Substitutions in an antibody Fv designed against ApaG

The target is the protein ApaG from Shewanella sediminis. The site consists mostly of β-strands, with neighboring loop and helix residues, and mixes charged, polar and hydrophobic side chains.

Target sequence: MTSLEDSIKVEVKTEYIEGQSSPTEERYLFRYTITIVNLGEKAVTLKSRYWSITDANNHNSEVRGEGVVGETPTIEPDSAYQYTSGTVLETPLGVMQGSYTMITGEGESFKAQIPPFRLAVPGMLH

Starting Fv: VH: QVQLVQSGAEVKKPGASVKVSCKASGYTFTDYPIHWVRQAPGQGLEWMGYIDNKYIIKKYNEKFRGKATMTSDTSASTAYMELSSLRSDDTAVYYCAREDYSSQGMDYWGQGTTVTVSS VL: DIVMTQSPSTLSASVGDRVTITCKASQDIMFFLAWYQQKPGKAPKLLISDVTSLESGVPSRFSGSGSGTEFTLTISSLQPDDFATYFCQQQYSQQWTFGQGTKLEIK

This is the structural model for those sequences.
């Protein structure tokens, strides 16, 4: 028996964008690709997102918003949704984590967790 | 080496359907999405949508929703696009292209399939 | 949809010229921008991803620059092989769009 939260798997892939970053201006751009997999038996609709972003100076910022990339997708059972977005850090290393607020067709609301993942300039993971 | 080979040219009458195939080789098919792009004669490129071959995630350009249907057969490393209710303004070259996951650039393209719709 | 507007629509130039093609987005697209080259009767070829990153095998005379809403493709010394149509493309939104294209012709 699996809770609604456990039925949603979130996978993340990241990439540092060197040509658009400026270390001398303390500006480090990253791309992240999120895959949201519905392993449950009910369709779920992504209504909103929450992000907590912590840099190497322990500065935290938060992002809250409706949907993702201008969409509020419905993800059918045994299906997935994927999107790519970007973020900027003031340090060459940081961590993102958060949640998506989901709703079932029957109106039940829950949060799918986004596990912490690193954003790092290549070579900073040593 | 990465290669995308598309099915041959098609001539159709208005109201018919056509299904274009795109056979991939030289890489793990399920690791890369396939995009579809069309080009009407003398015109620019128009993105039609993509299919992710691992999770079978489909995203259509809203202009082609209901007109185009994208599918794939992972066991045959082949993507398909079917166009229904063809009209003369569907005459175009239709390309499949692989997305490089790390850069999102379409790094390998099929040779194109010419679909001609005429009475 | 995000509209990508290229200028000029047609550009005449001679071998050896420095050529600049501009692409403007209707909104901020950060770095989600690629450039493609297409020759008549051929499929497009990816030149540049992420605004500035040259695809493998692309000559170093090609370069890209810009951010946000304005982007530029530059060919530092035009060669005969470079006469083609060039397209920019955004991948910022889930509705990917190409620019209208710039045809580079021999003068």
């Amino acid at each position: 028996m699996t809770s609604l939260e456990d039925s949603i798997k979130v996978e993340v892939k990241t990439e540092y964008i060197e040509g658009q970053s400026s270390p001398t201006e303390e500006r480090y751009l990253f791309r992240y690709t999120i895959t949201i997999v519905n392993l449950g038996e009910k369709a779920v609709t992504l209504k909103s997102r929450y992000w907590s972003i912590t840099d190497a100076n322990n500065h935290n910022s938060e992002v809250r918003g409706e949907g993702v990339v201008g969409e509020t997708p419905t993800i059918e059972p045994d299906s997935a949704y994927q999107y790519t977005s970007g973020t900027v850090l003031e340090t060459p290393l940081g961590v993102m984590q958060g949640s998506y607020t989901m709703i079932t067709g029957e109106g039940e609301s829950f949060k799918a967790q986004i596990p912490p993942f690193r954003l790092a300039v290549p070579g900073m993971l040593h | 080496q990465v290669q995308l080979v598309q099915s041959g040219a098609e001539v159709k009458k208005p109201g018919a359907s056509v299904k274009v195939s795109c056979k991939a080789s030289g890489y793990t098919f399920t690791d890369y999405p396939i995009h579809w792009v069309r080009q009407a004669p003398g015109q620019g490129l128009e993105w039609m949508g993509y299919i992710d071959n691992k999770y079978i995630i489909k995203k259509y350009n809203e202009k082609f929703r209901g007109k185009a249907t994208m599918t794939s057969d992972t066991s045959a490393s082949t993507a398909y696009m079917e166009l229904s209710s063809l009209r003369s303004d569907d005459t175009a070259v239709y390309y499949c292209a692989r997305e490089d996951y790390s850069s999102q650039g379409m790094d390998y393209w099929g040779q194109g399939t010419t679909v001609t719709v005429s009475s | 949809d995000i509209v990508m507007t290229q200028s000029p629509s047609t550009l005449s130039a001679s071998v050896g010229d420095r050529v600049t093609i501009t692409c403007k987005a209707s909104q901020d697209i950060m770095f989600f921008l690629a450039w493609y080259q297409q020759k008549p009767g051929k499929a497009p070829k990816l030149l540049i991803s992420d605004v500035t990153s040259l695809e493998s095998g692309v000559p170093s005379r090609f370069s890209g620059s810009g951010s946000g809403t304005e982007f530029t493709l530059t060919i530092s010394s035009l060669q005969p092989d470079d006469f083609a149509t060039y397209f920019c493309q955004q991948q910022y939104s889930q509705q990917w769009t190409f620019g209208q294209g710039t045809k580079l012709e021999i003068k």

All structures and binding outcomes here are computed predictions, with no measurements behind them. Residues are numbered sequentially along each chain, not by an antibody convention. Each mutant is made from and compared with the current lead, initially the starting Fv.

1. Heavy-chain S102 makes a backbone hydrogen bond with target R31. Light-chain Q94 rests against target V69 and E71 and hydrogen-bonds to Y81 and the Q82 backbone. What is your call on heavy-chain S102T/light-chain Q94N: keep, cut, or indifferent? Result: Cut; predicted binding worsens. The threonine retains the backbone bond and meets target E15, while the asparagine bonds to target E71 and Y81 but leaves V69 and Q82. Heavy-chain Y101 also loses target Q82, and light-chain F31 loses target R31. That last loss may matter, but neither substitution can be blamed individually.

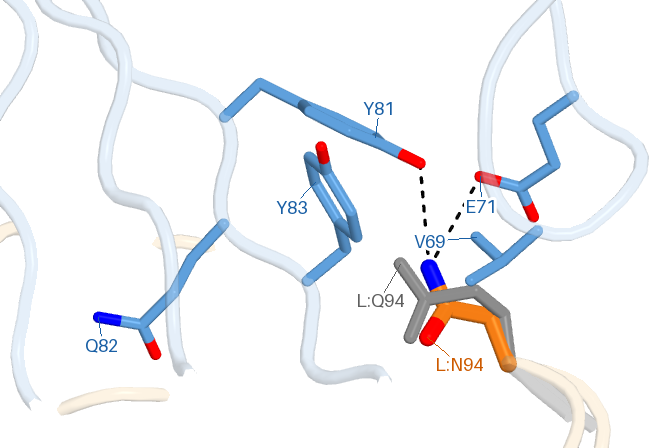
Light-chain Q94N is shown with target V69, E71, Y81, Q82 and Y83, with the old side chain gray, the new one orange and target residues blue. These views use one predicted model apiece and draw its polar contacts as dashes; a bond that most other predictions lack is treated as absent in the text.

2. Heavy-chain Q104 lies against target T84, and light-chain M30 against target G86. Is heavy-chain Q104G/light-chain M30W predicted to be the better binder? Result: No, predicted worse, so the current lead stands. The tryptophan covers target G86 and T87, but the glycine only grazes target R31. Heavy-chain K54 gains a salt bridge to target E11, while heavy-chain S102 and light-chain F31 both lose their hold on target R31. A looser fit around that arginine may outweigh the gains.

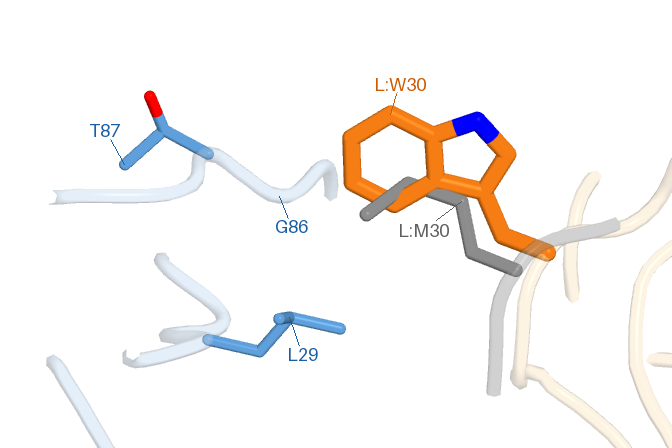
Light-chain M30W is shown with target L29, G86 and T87.

3. Light-chain Q94, in CDR-L3, contacts target V69, E71, Y81 and Q82. Is the predicted effect of light-chain Q94N alone on affinity positive, negative, or null? Result: Essentially null, and the current lead is unchanged. The shorter amide still bonds to target Y81 and the Q82 backbone, which may be why it is tolerated. Elsewhere, new hydrogen bonds to target R31 and Q20 may offset contacts lost by heavy-chain Y101 and light-chain M30.

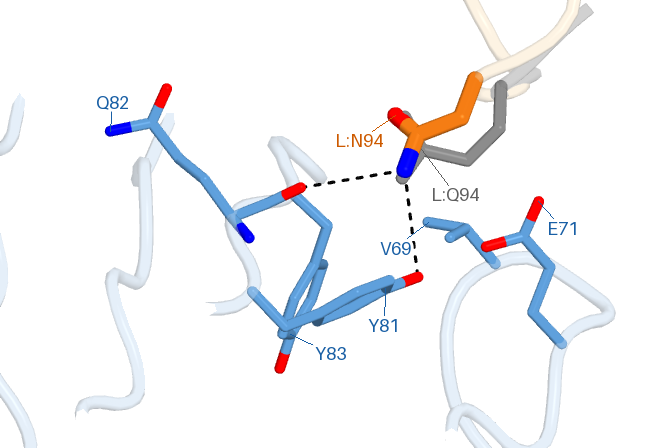
Light-chain Q94N appears beside target V69, E71, Y81, Q82 and Y83.

4. Heavy-chain S102 has its backbone bond to target R31, light-chain T52 only brushes target G19 and Q20, and light-chain S93 has no consistent partner. Is heavy-chain S102T/light-chain T52S/light-chain S93G bad news for binding? Result: No, good news: predicted binding rises, and all three substitutions enter the current lead. Light-chain S52 hydrogen-bonds to target Q20 and the G19 backbone, perhaps because its hydroxyl turns more freely without the neighboring methyl. Heavy-chain T102 keeps the backbone bond, light-chain G93 skims target V69, and heavy-chain Y101 releases target Q82. The new bonds could explain the gain, but no substitution is isolated.

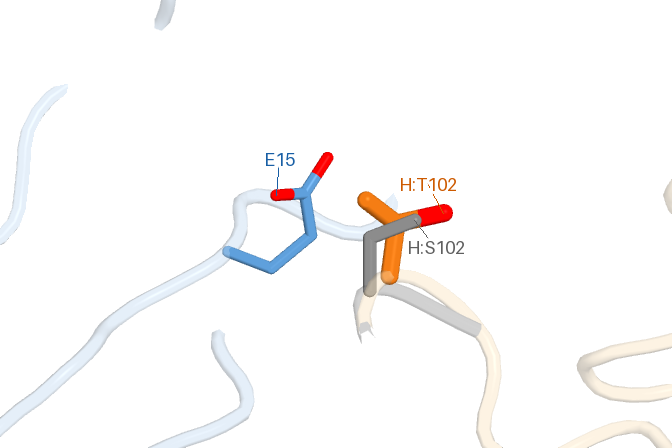
Heavy-chain S102T is shown with target E15.

5. Heavy-chain Y101, in CDR-H3, now makes only glancing contact with target K13. Keep, cut, or indifferent for heavy-chain Y101T? Result: Keep; predicted binding improves, and this mutant becomes the current lead. The threonine hydrogen-bonds to target K13, although heavy-chain Y55 slips off target V37. A short hydroxyl side chain probably suits the lysine's amino group better than a bulky, underused ring does.

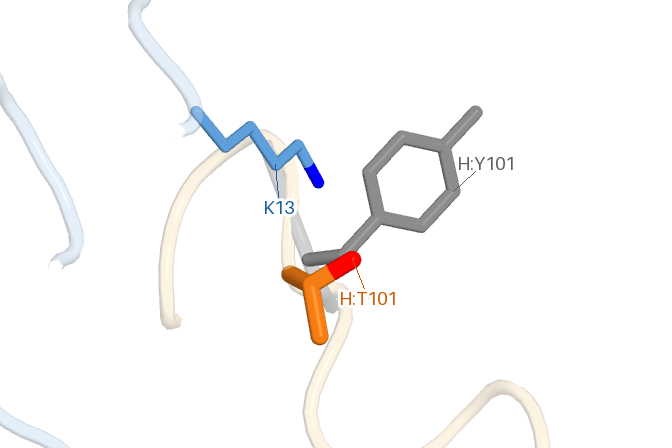
Heavy-chain Y101T is shown with target K13.

6. Heavy-chain Q104, also in CDR-H3, now leans on target R31. Is heavy-chain Q104N predicted to bind better? Result: No, predicted worse, so glutamine stays. The asparagine keeps that contact and adds a hydrogen bond to target R31, as does the backbone of heavy-chain S103, but light-chain F32 comes away from the arginine. Extra polar bonds may be poor compensation for lost aromatic packing.

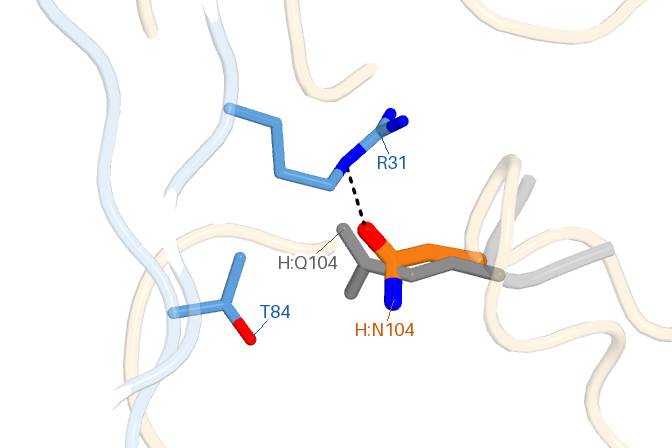
Heavy-chain Q104N is shown with target R31 and T84.

7. Heavy-chain Q104 touches target R31, light-chain M30 touches target G86, and light-chain F31 sits against target I17, L29 and R31. Is the computed effect of heavy-chain Q104D/light-chain M30Y/light-chain F31W on affinity positive, negative, or null? Result: Strongly negative, and none is carried forward. The Fv cannot be placed reliably on the target, so there are no new contacts to interpret. Enlarging adjacent CDR-L1 residues may crowd the interface, but the added charge could also contribute.

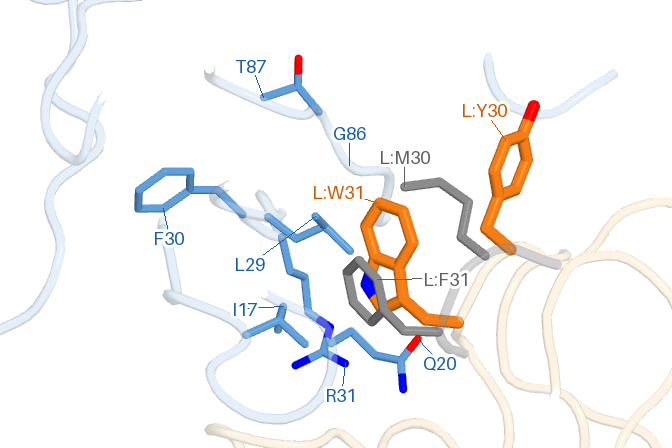
Light-chain M30Y/F31W is shown with target I17, L29, R31, G86 and neighboring residues.

8. Light-chain V51, in CDR-L2, rests against target Q20. Is light-chain V51N bad news for binding? Result: Yes, predicted binding suffers, and valine stays. The asparagine scarcely reaches target Q20. Light-chain D50 gains a backbone bond to that glutamine, but light-chain F31 loses target R31. Valine's compact nonpolar shape probably supplies packing that a small amide does not.

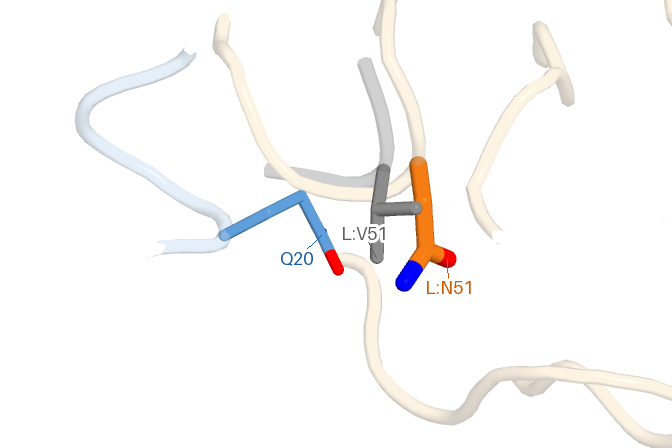
Light-chain V51N is shown with target Q20.

9. Light-chain Q94 still lies against target V69 and E71 and bonds to Y81 and the Q82 backbone. What is your call on light-chain Q94N in the current lead: keep, cut, or indifferent? Result: Indifferent; predicted binding is about flat, and the mutant is not adopted. The asparagine preserves those bonds and adds another to target E71, while heavy-chain Y55 regains target V37. These gains seem to balance the packing lost with the shorter side chain.

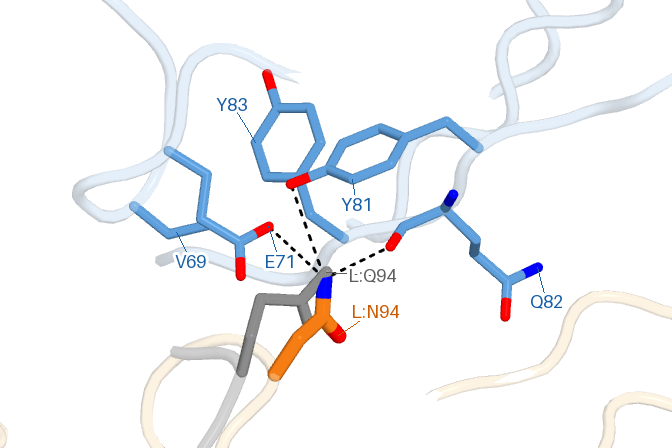
Light-chain Q94N is drawn among target V69, E71, Y81, Q82 and Y83.

10. Light-chain V51 contacts target Q20, and light-chain Q94 contacts target V69, E71, Y81 and Q82. Is light-chain V51Q/Q94R predicted to be the better binder? Result: No, predicted far worse, and both are dropped. The new glutamine touches and hydrogen-bonds to target Q20. The arginine forms no salt bridge with target E71, instead lying along Q82, Y83 and T84 and bonding to Q82. Heavy-chain Y55 and T101 lose their bonds to target E11 and K13, respectively, and light-chain F31 loses target R31. Accommodating the longer side chains may shift the whole Fv.

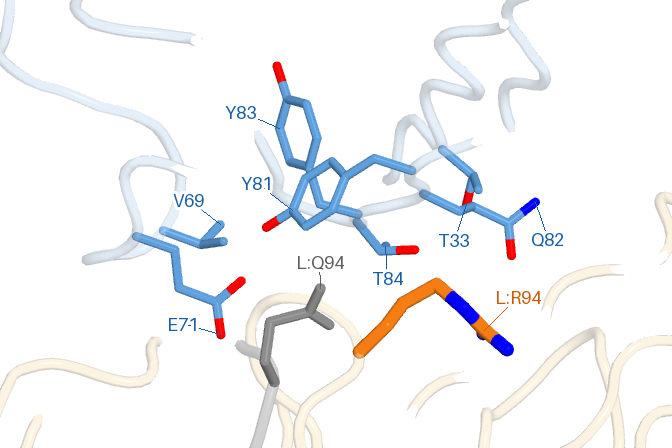
Light-chain Q94R is shown with target residues including E71, Y81, Q82, Y83 and T84.

11. Light-chain F31, in CDR-L1, nestles against target I17, L29 and R31. Is the predicted effect of light-chain F31L on affinity positive, negative, or null? Result: Strongly negative, so phenylalanine stays. No dependable bound arrangement emerges. Since leucine is also hydrophobic, this patch probably needs the ring's broad, flat face, which can cover aliphatic side chains and lie against an arginine.

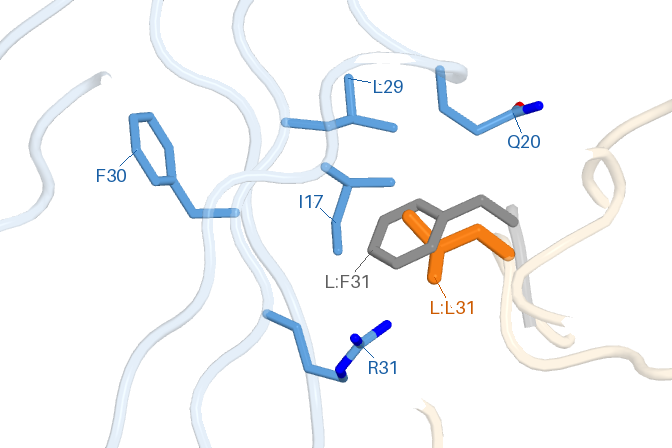
Light-chain F31L is shown with target I17, Q20, L29, F30 and R31.

12. Heavy-chain Y55 hydrogen-bonds to target E11 and rests on T35 and A80, while light-chain F31 covers target I17, L29 and R31. Is heavy-chain Y55T/light-chain F31Q bad news for binding? Result: Yes, predicted binding suffers greatly, and neither is kept. The modelled complex is too uncertain for its contacts to be read. Given mutant 11, losing the light-chain ring may be enough, so this pair does not reveal the heavy-chain substitution's share.

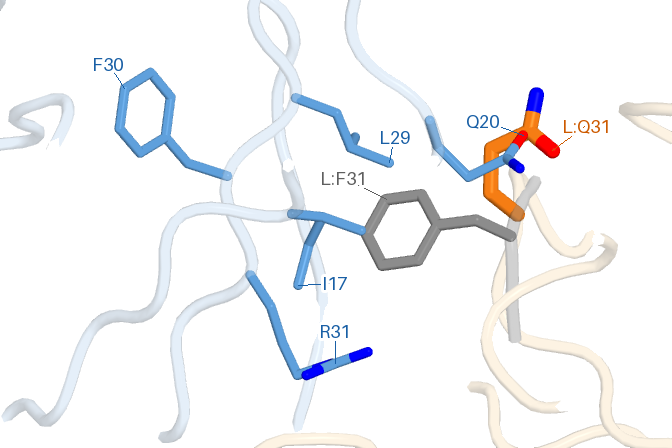
Light-chain F31Q is shown with target I17, Q20, L29, F30 and R31.

13. Heavy-chain D52, in CDR-H2, just grazes target Q82, and light-chain Q94 contacts target V69, E71, Y81 and Q82. Keep, cut, or indifferent for heavy-chain D52L/light-chain Q94N? Result: Keep; predicted binding improves, and both join the current lead. The asparagine bonds to the target Q82 backbone and lies against Y83. Heavy-chain I56, T101 and Q104 gain hydrogen bonds to target S79, K13 and T84, respectively. Mutant 9 shows light-chain Q94N to be neutral in the same background, which points to the leucine, alone or in partnership. Its own contact with target Q82 remains marginal and does not explain the gain, though removing a charge may help the loop settle.

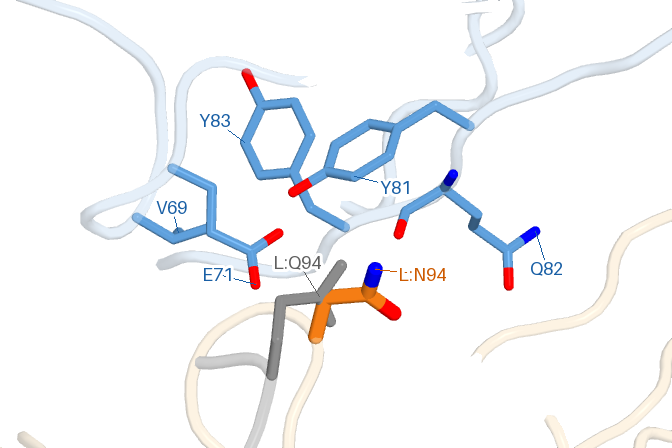
Light-chain Q94N is shown near target V69, E71, Y81, Q82 and Y83.

14. Heavy-chain Y55, in CDR-H2, now bonds to target E11 and lies across T35 and V37. Is heavy-chain Y55S predicted to bind better? Result: No, predicted far worse, so tyrosine stays. The serine finds no lasting contact, heavy-chain T101 loses its backbone bond to target K13, and light-chain D50 and Y92 lose packing, despite some gains elsewhere. Serine has a hydroxyl but apparently lacks the reach and surface that the ring provides.

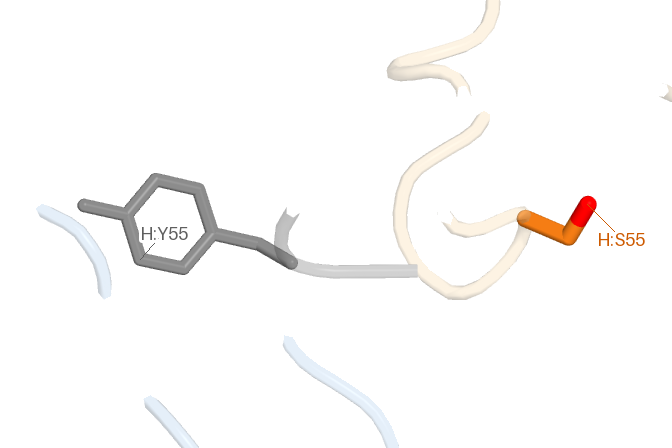
Heavy-chain Y55S is shown with the old binder overlaid on the new pose and no target residue near enough to draw.

The best design overall is mutant 13, predicted to bind far better than the starting Fv. It carries heavy-chain D52L/Y101T/S102T and light-chain T52S/S93G/Q94N.

Final Fv: VH: QVQLVQSGAEVKKPGASVKVSCKASGYTFTDYPIHWVRQAPGQGLEWMGYILNKYIIKKYNEKFRGKATMTSDTSASTAYMELSSLRSDDTAVYYCAREDTTSQGMDYWGQGTTVTVSS VL: DIVMTQSPSTLSASVGDRVTITCKASQDIMFFLAWYQQKPGKAPKLLISDVSSLESGVPSRFSGSGSGTEFTLTISSLQPDDFATYFCQQQYGNQWTFGQGTKLEIK

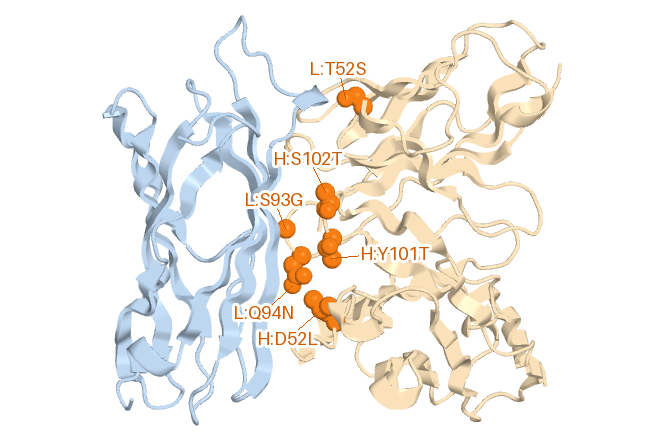
The whole final complex is shown with the target pale blue, the binder pale orange and side chains that differ from the start as orange spheres.

Against this target, the predictions favor an aromatic anchor on each chain: light-chain F31 over target I17, L29 and R31, and heavy-chain Y55 across target T35 and V37 with its hydroxyl reaching E11. Target R31 is further enclosed by light-chain F32, heavy-chain Q104 and a salt bridge from light-chain D50, while heavy-chain K59 pairs with target E71. Neither salt bridge is tested by substitution.

Around these anchors, the predictions favor small hydroxyl side chains, with heavy-chain T101 facing target K13 and, as part of a combination, light-chain S52 facing target Q20. Light-chain position 51 suits compact, nonpolar valine, and light-chain position 94 accepts either amide. Heavy-chain L52 and T102 and light-chain G93 are supported only in combinations. The predictions argue against replacing either anchor ring, shortening heavy-chain Q104 or making light-chain V51 polar. Bulkier residues at light-chain positions 30, 31 and 94 also warrant caution, though each fares poorly alongside other substitutions and is not tried alone.